The target is a DUF1492 domain-containing protein: MTYEEKKEWLRQYERAKKKELHLTHELQEAEFDYGRMTQTLSSVPGGCSDGQALPRAVERVEKAKQALDAQVLFCDDLHAEIMAKLLSLEEPDDYEVLNLRYLHFKAWESIAAEMKLCLRQIYRRHHRAIDALNL

The starting binder was a nanobody, numbered here sequentially along its chain: QVQLQESGGGLVQAGGSLRLSCAASGSLSSFFGMGWYRQAPGKQRELLASIFRNGRIYYADSVKDRFTISRDNAKNTVYLQINSLKPEDTAVYYCNSVQRESRNHYTLYWGQGTQVTVSS

Structure prediction before any mutation:
């Protein structure tokens, strides 16, 4: 794999976690709408919805829960897969740079501060670490 | 805490086989992602095989067709069958595992390793 292909492979976890966050918000929205619907129905008989509004709201919550649970399991396995590859790196700093960047989503400046290295040294270790990966 | 115990290593002649075991014990909720690695003196640690919660398996090209990973969930044990052994397979073999502590927090556990020595 090329250097750029290896970087793209490492970014798959960030994409998966962004989808997980989206699904988390979808579930929260569905739960909020369900709760509001149950309050409205007990306060105002006969609302504007048909007799299937509450069952549809329950189904939406259930589907959102299922989608989120599936994505969490996918993210767990993806994290384990990427971590397994990083653990083959011999140099501790190579492992740490990639772990902080691609598994913890740290900005370059935060990585530099945490490792007590300047940005130029962080970029050099990142390049070396990607080259050392055997994907 | 999780503890991993490797077993099944030893001395074997070239062409022989061993079955390595990695038994997990302790607080095993959300325990997943088990892998086998090896490291010979002076060499980089090498990922050999992984098995994931969803059943997907990875093999390194250097060992596919000779090594087989399997899992017994009832015993919380992962196995590595290593066949057609060569002197270059001589190394300490390690298992590891990942446990999710929370949605964004994972802990890595290692076994102590088991020596595999292949004589010519």
């Amino acid at each position: 794999m090329t250097y750029e292909e290896k970087k793209e492979w490492l970014r798959q976890y960030e994409r998966a976690k962004k989808k997980e966050l989206h699904l988390t918000h979808e579930l929260q929205e569905a739960e909020f709408d369900y709760g509001r619907m149950t309050q409205t129905l007990s306060s105002v008989p006969g609302g504007c919805s048909d007799g299937q509004a509450l069952p549809r709201a329950v189904e939406r919550v259930e589907k959102a829960k299922q989608a989120l649970d599936a994505q969490v399991l996918f993210c767990d396995d993806l994290h384990a897969e990427i971590m397994a590859k990083l653990l083959s790196l011999e140099e501790p700093d190579d492992y740490e740079v990639l772990n902080l960047r691609y598994l913890h989503f740290k900005a370059w400046e935060s990585i530099a501060a945490e490792m007590k290295l300047c940005l130029r040294q962080i970029y050099r270790r990142h390049h070396r670490a990607i080259d050392a990966l055997n994907l | 805490q999780v503890q991993l115990q490797e077993s099944g290593g030893g001395l074997v002649q070239a062409g022989g086989s061993l079955r390595l075991s990695c038994a997990a014990s302790g607080s095993l909720s959300s325990f997943f992602g088990m892998g086998w690695y090896r490291q010979a003196p002076g060499k980089q640690r090498e990922l050999l095989a992984s098995i994931f919660r969803n059943g997907r398996i990875y093999y390194a090209d250097s060992v596919k067709d000779r090594f087989t990973i399997s899992r017994d969930n009832a015993k919380n044990t992962v196995y590595l069958q290593i066949n057609s052994l060569k002197p270059e397979d001589t190394a300490v073999y390690y298992c590891n595992s990942v446990q999710r502590e929370s949605r964004n927090h994972y802990t890595l556990y290692w076994g102590q390793g088991t020596q595999v020595t292949v004589s010519s």

All structures and outcomes below come from computer prediction, and none has been confirmed by experiment.

## Variant 1: R53W

In terms of predicted binding, R53W was a large step backward from the starting design. R53, in the binder's CDR2, had formed a salt bridge with the target's D76, lain against L73 and hydrogen-bonded to D77 through its backbone. The variant could not be placed reliably on the target, perhaps because a bulky, neutral tryptophan cannot pair with an acidic patch as arginine does.

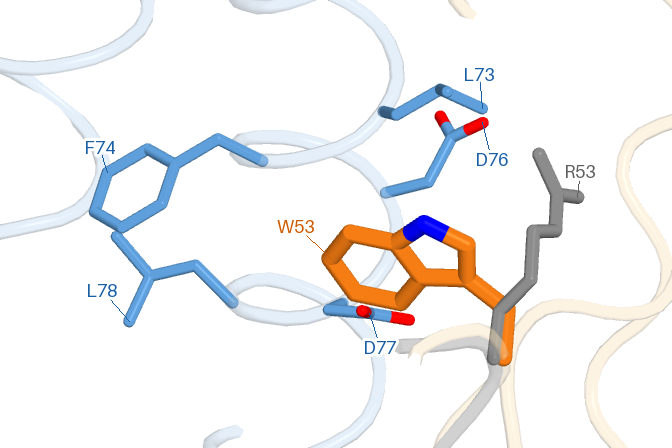
R53W laid onto the earlier pose, with the old side chain in gray, the new one in orange and target residues including L73, D76 and D77 in blue. In every panel, a dashed line is a polar contact in that particular model; a bond that most other predictions lack is treated as absent in the text.

## Variant 2: N104V + L108F

Carrying N104V + L108F, the binder was expected to bind much more weakly than the running best. In CDR3, N104 had hydrogen-bonded to the target's K17, and L108 had rested against its M83 and L87. Valine has no side-chain group to keep that bond, but with two mutations and no trustworthy pose, the cause remained open.

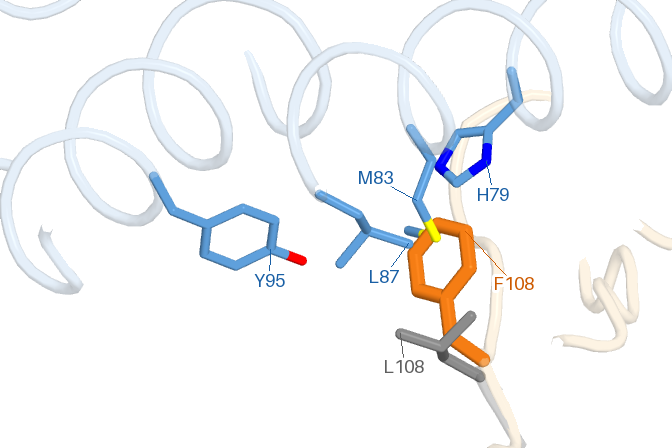
L108F laid onto the earlier pose, near target residues H79, M83, L87 and Y95.

## Variant 3: Y58T + L108W

Swapping in Y58T + L108W left the nanobody a much stronger predicted binder, and this became the running best. W108 kept leucine's contacts with the target's M83 and L87 and extended them to A80 and A84. In CDR2, T58 gave up tyrosine's hydrogen bond and packing with the target's K85 and only grazed E81. The binder's L47 and R103 also lost backbone hydrogen bonds.

Broader coverage of a nonpolar helix face is a plausible source of the gain, although neither mutation was tested alone.

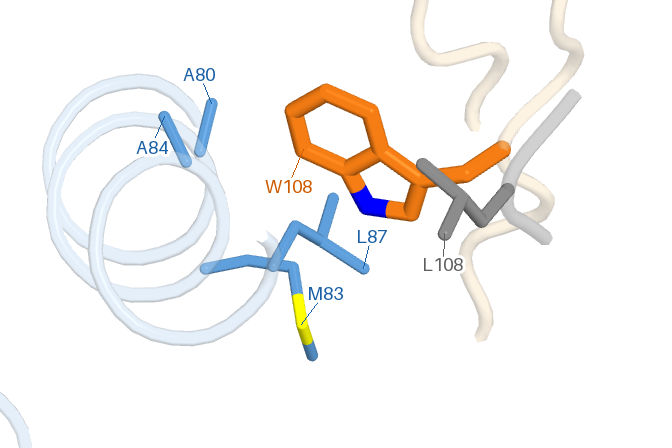
L108W with target residues A80, M83, A84 and L87.

## Variant 4: S50D + N96S

For modelled binding, S50D + N96S was a major setback. The binder's S50 (CDR2) and N96 (CDR3) had only brushed the target's A84 and L87, respectively, yet the variant gave no dependable pose. Burying aspartate's charge beside an alanine could be costly, though N96S may also have contributed.

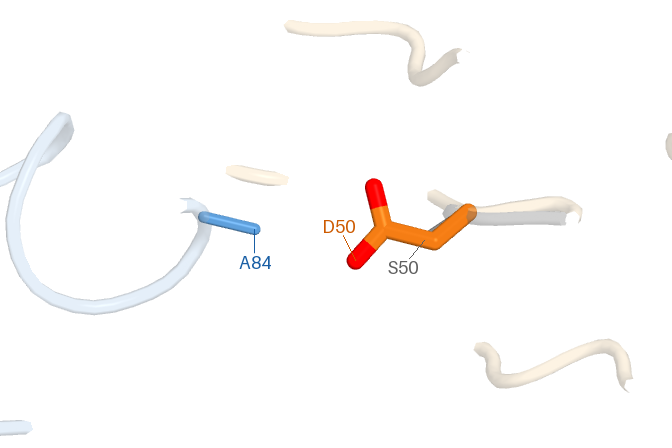
S50D laid onto the earlier pose, beside the target's A84.

## Variant 5: R56F

With R56F, the binder was predicted to be far weaker than the running best. R56, in CDR2, had made a salt bridge with the target's E81, which phenylalanine cannot do. The variant's placement was uncertain, but the result suggests that this position benefits from a positive charge.

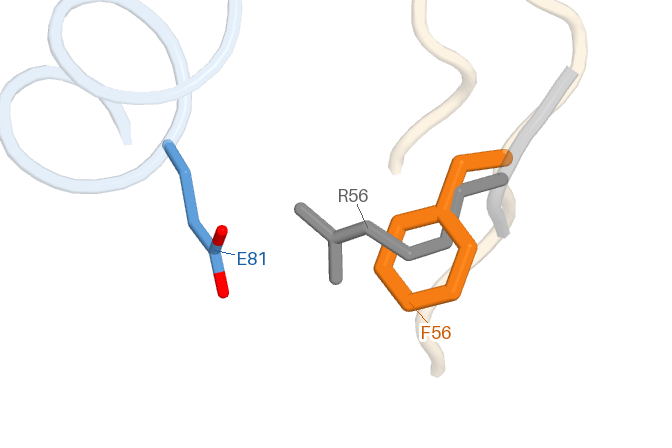
R56F laid onto the earlier pose, beside the target's E81.

## Variant 6: F32L + S50R

Introducing F32L + S50R sharply weakened predicted binding. F32, in CDR1, had lain against the target's D76 and A80, while S50 sat at the edge of A84. No reliable complex emerged. Leucine offers less surface than phenylalanine, and arginine may have crowded a spot suited to serine, but the two effects could not be separated.

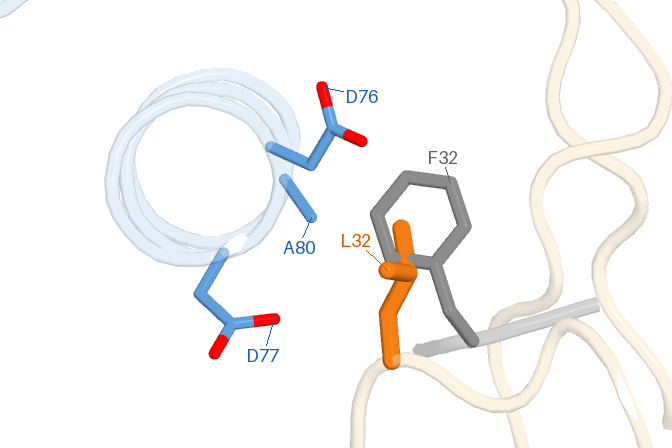
F32L with target residues D76, D77 and A80.

## Variant 7: Y106W

In terms of computed binding, Y106W was an improvement, and it joined Y58T + L108W in the running best. In CDR3, tyrosine had hydrogen-bonded to the target's D76 and leaned on D76 and H79. Tryptophan lost the bond but kept the packing and reached A80 and M83 too, suggesting that nonpolar coverage was worth more here.

The binder's framework adjusted as well: Y37 met the target's S88, Q39 hydrogen-bonded to E90, and R45 to the backbone of L89. In exchange, the binder's F32, Q44 and R53 lost contacts with A80, S88 and L73, respectively.

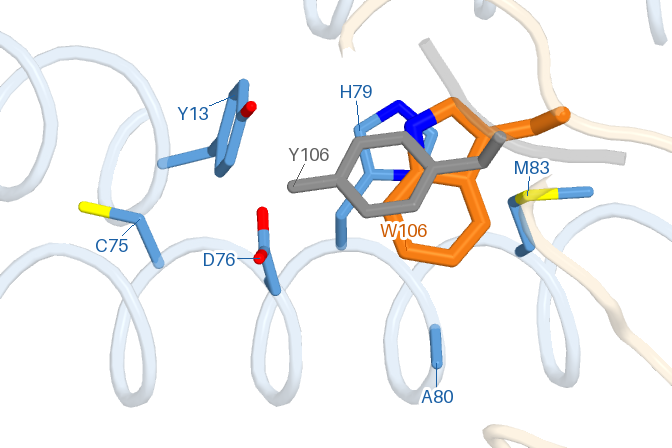
Y106W with target residues including D76, H79, A80 and M83.

## Variant 8: F52M

Carrying F52M, the nanobody was expected to be a weaker binder than the running best. F52, in CDR2, had covered the target's A80, E81 and A84. Methionine kept A80 and E81 but lost A84. A flexible chain probably covers the shallow surface around these alanines less well than a flat ring.

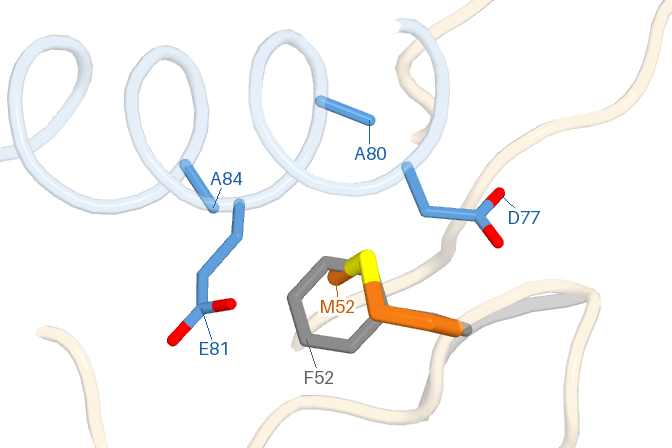
F52M with target residues D77, A80, E81 and A84.

## Variant 9: S50T + N54Y

Swapping in S50T + N54Y lowered predicted affinity. T50 skimmed the target's A84 much as serine had. The clearer change was in neighboring position 54 of CDR2, where asparagine had hydrogen-bonded to the target's D77 and tyrosine lay against L73 instead. The binder's F52 also lost A84, and its W110 lost L87. Giving up the D77 bond is a likely cost, though the pairing prevents a firm assignment.

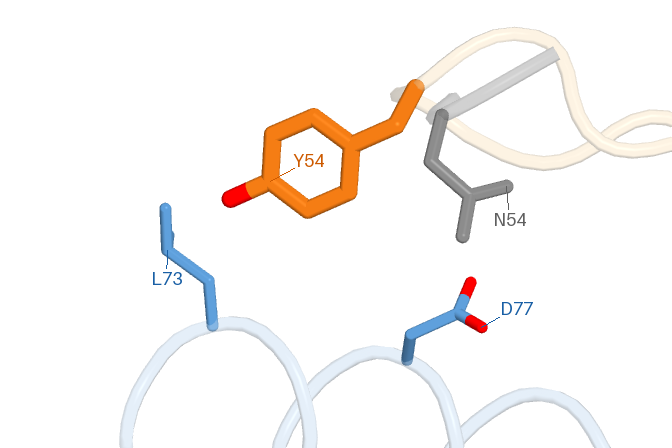
N54Y with target residues L73 and D77.

## Variant 10: E101Y

For predicted binding, E101Y was neither a gain nor a loss, and the running best was kept. Neither glutamate nor tyrosine at this CDR3 position made lasting contact with the target, which probably explains why such different side chains performed alike.

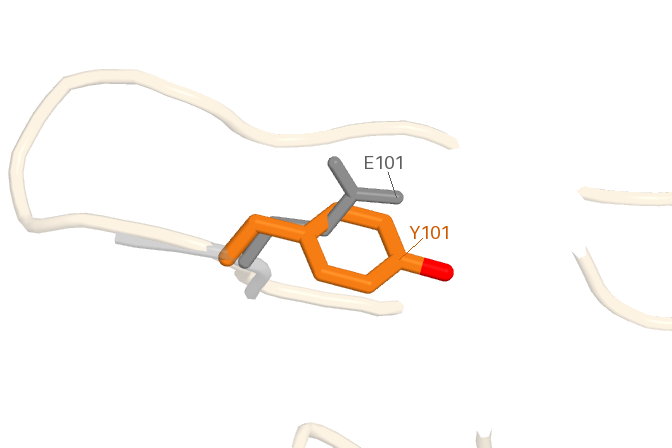
E101Y, with no target residue close enough to be drawn.

## Variant 11: S50R + T107G

With S50R + T107G, the binder was modelled as much weaker than the running best and had no credible pose. Its S50 and T107 had made only glancing contact with the target's A84 and M83, respectively. Both variants containing S50R fared badly, consistent with limited room there, but glycine could also have loosened CDR3 between W106 and W108.

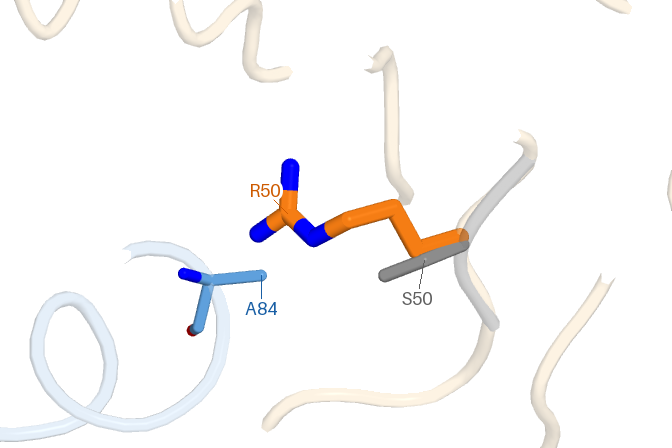
S50R laid onto the earlier pose, beside the target's A84.

## Variant 12: F52S

Putting in F52S left a weaker predicted binder. Serine hydrogen-bonded to the target's D77 but gave up the ring's contacts with A80, E81 and A84. The binder's T58 settled against E81, while its R53 lost a salt bridge with D77, W106 lost D76 and W110 lost L87. The new polar contact apparently could not make up for these losses.

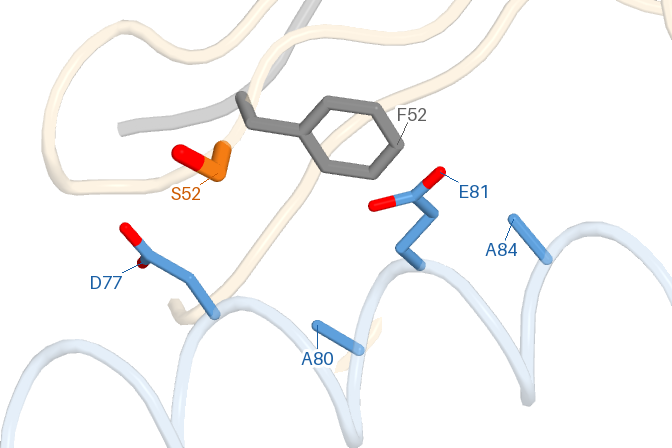
F52S with target residues D77, A80, E81 and A84.

## Variant 13: R100I

In terms of predicted binding, R100I was a long way behind the running best. R100, in CDR3, had formed a salt bridge with the target's D76, whereas isoleucine found no consistent partner. The binder's R103 took up a bridge to D76, but its R45 and F52 lost packing with E90 and A84. A positive charge supplied from elsewhere in the loop did not seem to be an adequate substitute.

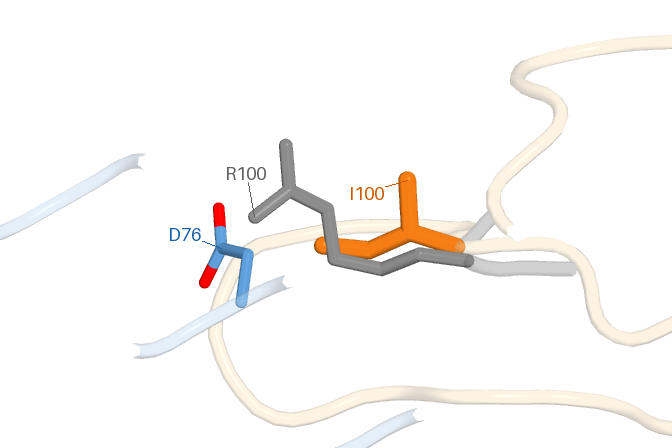
R100I beside the target's D76.

## Variant 14: F52L

Carrying F52L, the binder was expected to hold the target far more weakly. Leucine touched the target's D77 and A80 but no longer E81 or A84. Every replacement for F52 had lost A84, which suggests that the ring's reach mattered. The contacts did not explain why leucine fared worse than even serine.

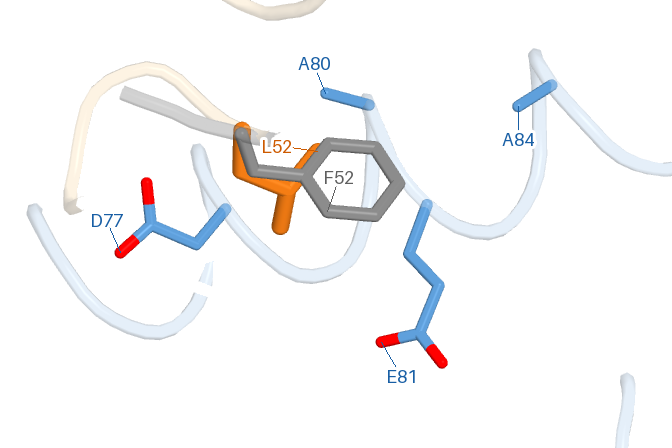
F52L with target residues D77, A80, E81 and A84.

## Variant 15: R53H + R56L

Swapping in R53H + R56L greatly reduced predicted affinity. These CDR2 arginines had formed salt bridges with the target's D77 and E81, respectively. H53 instead rested against D76, and L56 only grazed A80, E81 and A84.

The binder also shifted: its F32 moved from the target's D76 to H79, A80 and M83, and its Y37 lost hold of A84 and L87. As with R53W and R56F, removing positive charge opposite these acidic residues was the likely problem.

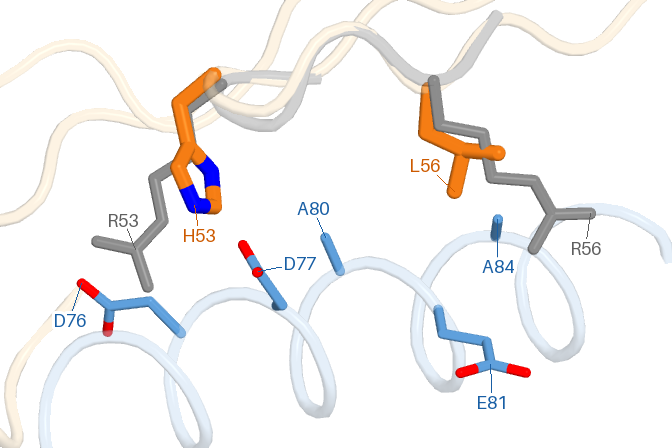
R53H + R56L, with the old binder laid onto the new pose, near target residues D76, D77, A80, E81 and A84.

## The best design

The best design overall was variant 7, carrying Y58T + Y106W + L108W. It was predicted to bind far better than the starting nanobody, with a confidently modelled interface.

Its sequence: QVQLQESGGGLVQAGGSLRLSCAASGSLSSFFGMGWYRQAPGKQRELLASIFRNGRITYADSVKDRFTISRDNAKNTVYLQINSLKPEDTAVYYCNSVQRESRNHWTWYWGQGTQVTVSS

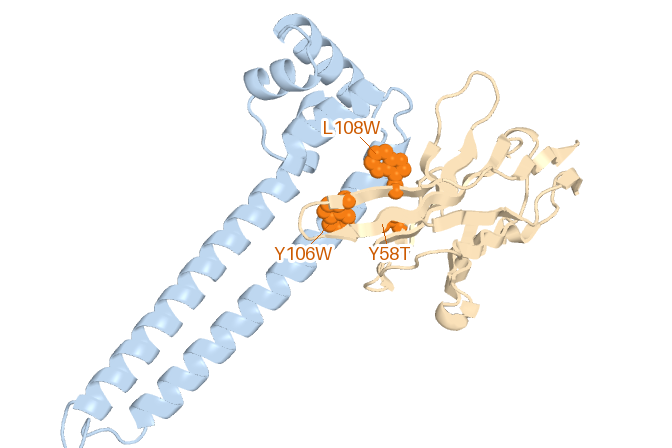
The whole final complex, with the target in pale blue, the binder in pale orange and the side chains that differ from the start as orange spheres.

## What this target wants from a binder

The predictions favor broad aromatic side chains over the target's nonpolar helix face of A80, M83, A84 and L87. The binder's F52 and W106 have direct support from single mutations, while W108 arrived only together with T58. Framework residues Y37, L47 and W110 extend this packing, and Q39 and R45 hydrogen-bond to the target's L89–E90 loop.

They also favor positive charge opposite the helix's acidic residues. In the final model, the binder's R100 paired with the target's D76, R53 with D77 and R56 with E81, while N54 added a hydrogen bond to D77.

The changes to avoid, by these predictions, are replacing those arginines with neutral side chains and trading F52 for a smaller or more flexible one. Bulk or charge at binder position 50 also looks risky, though it was only tried alongside other mutations.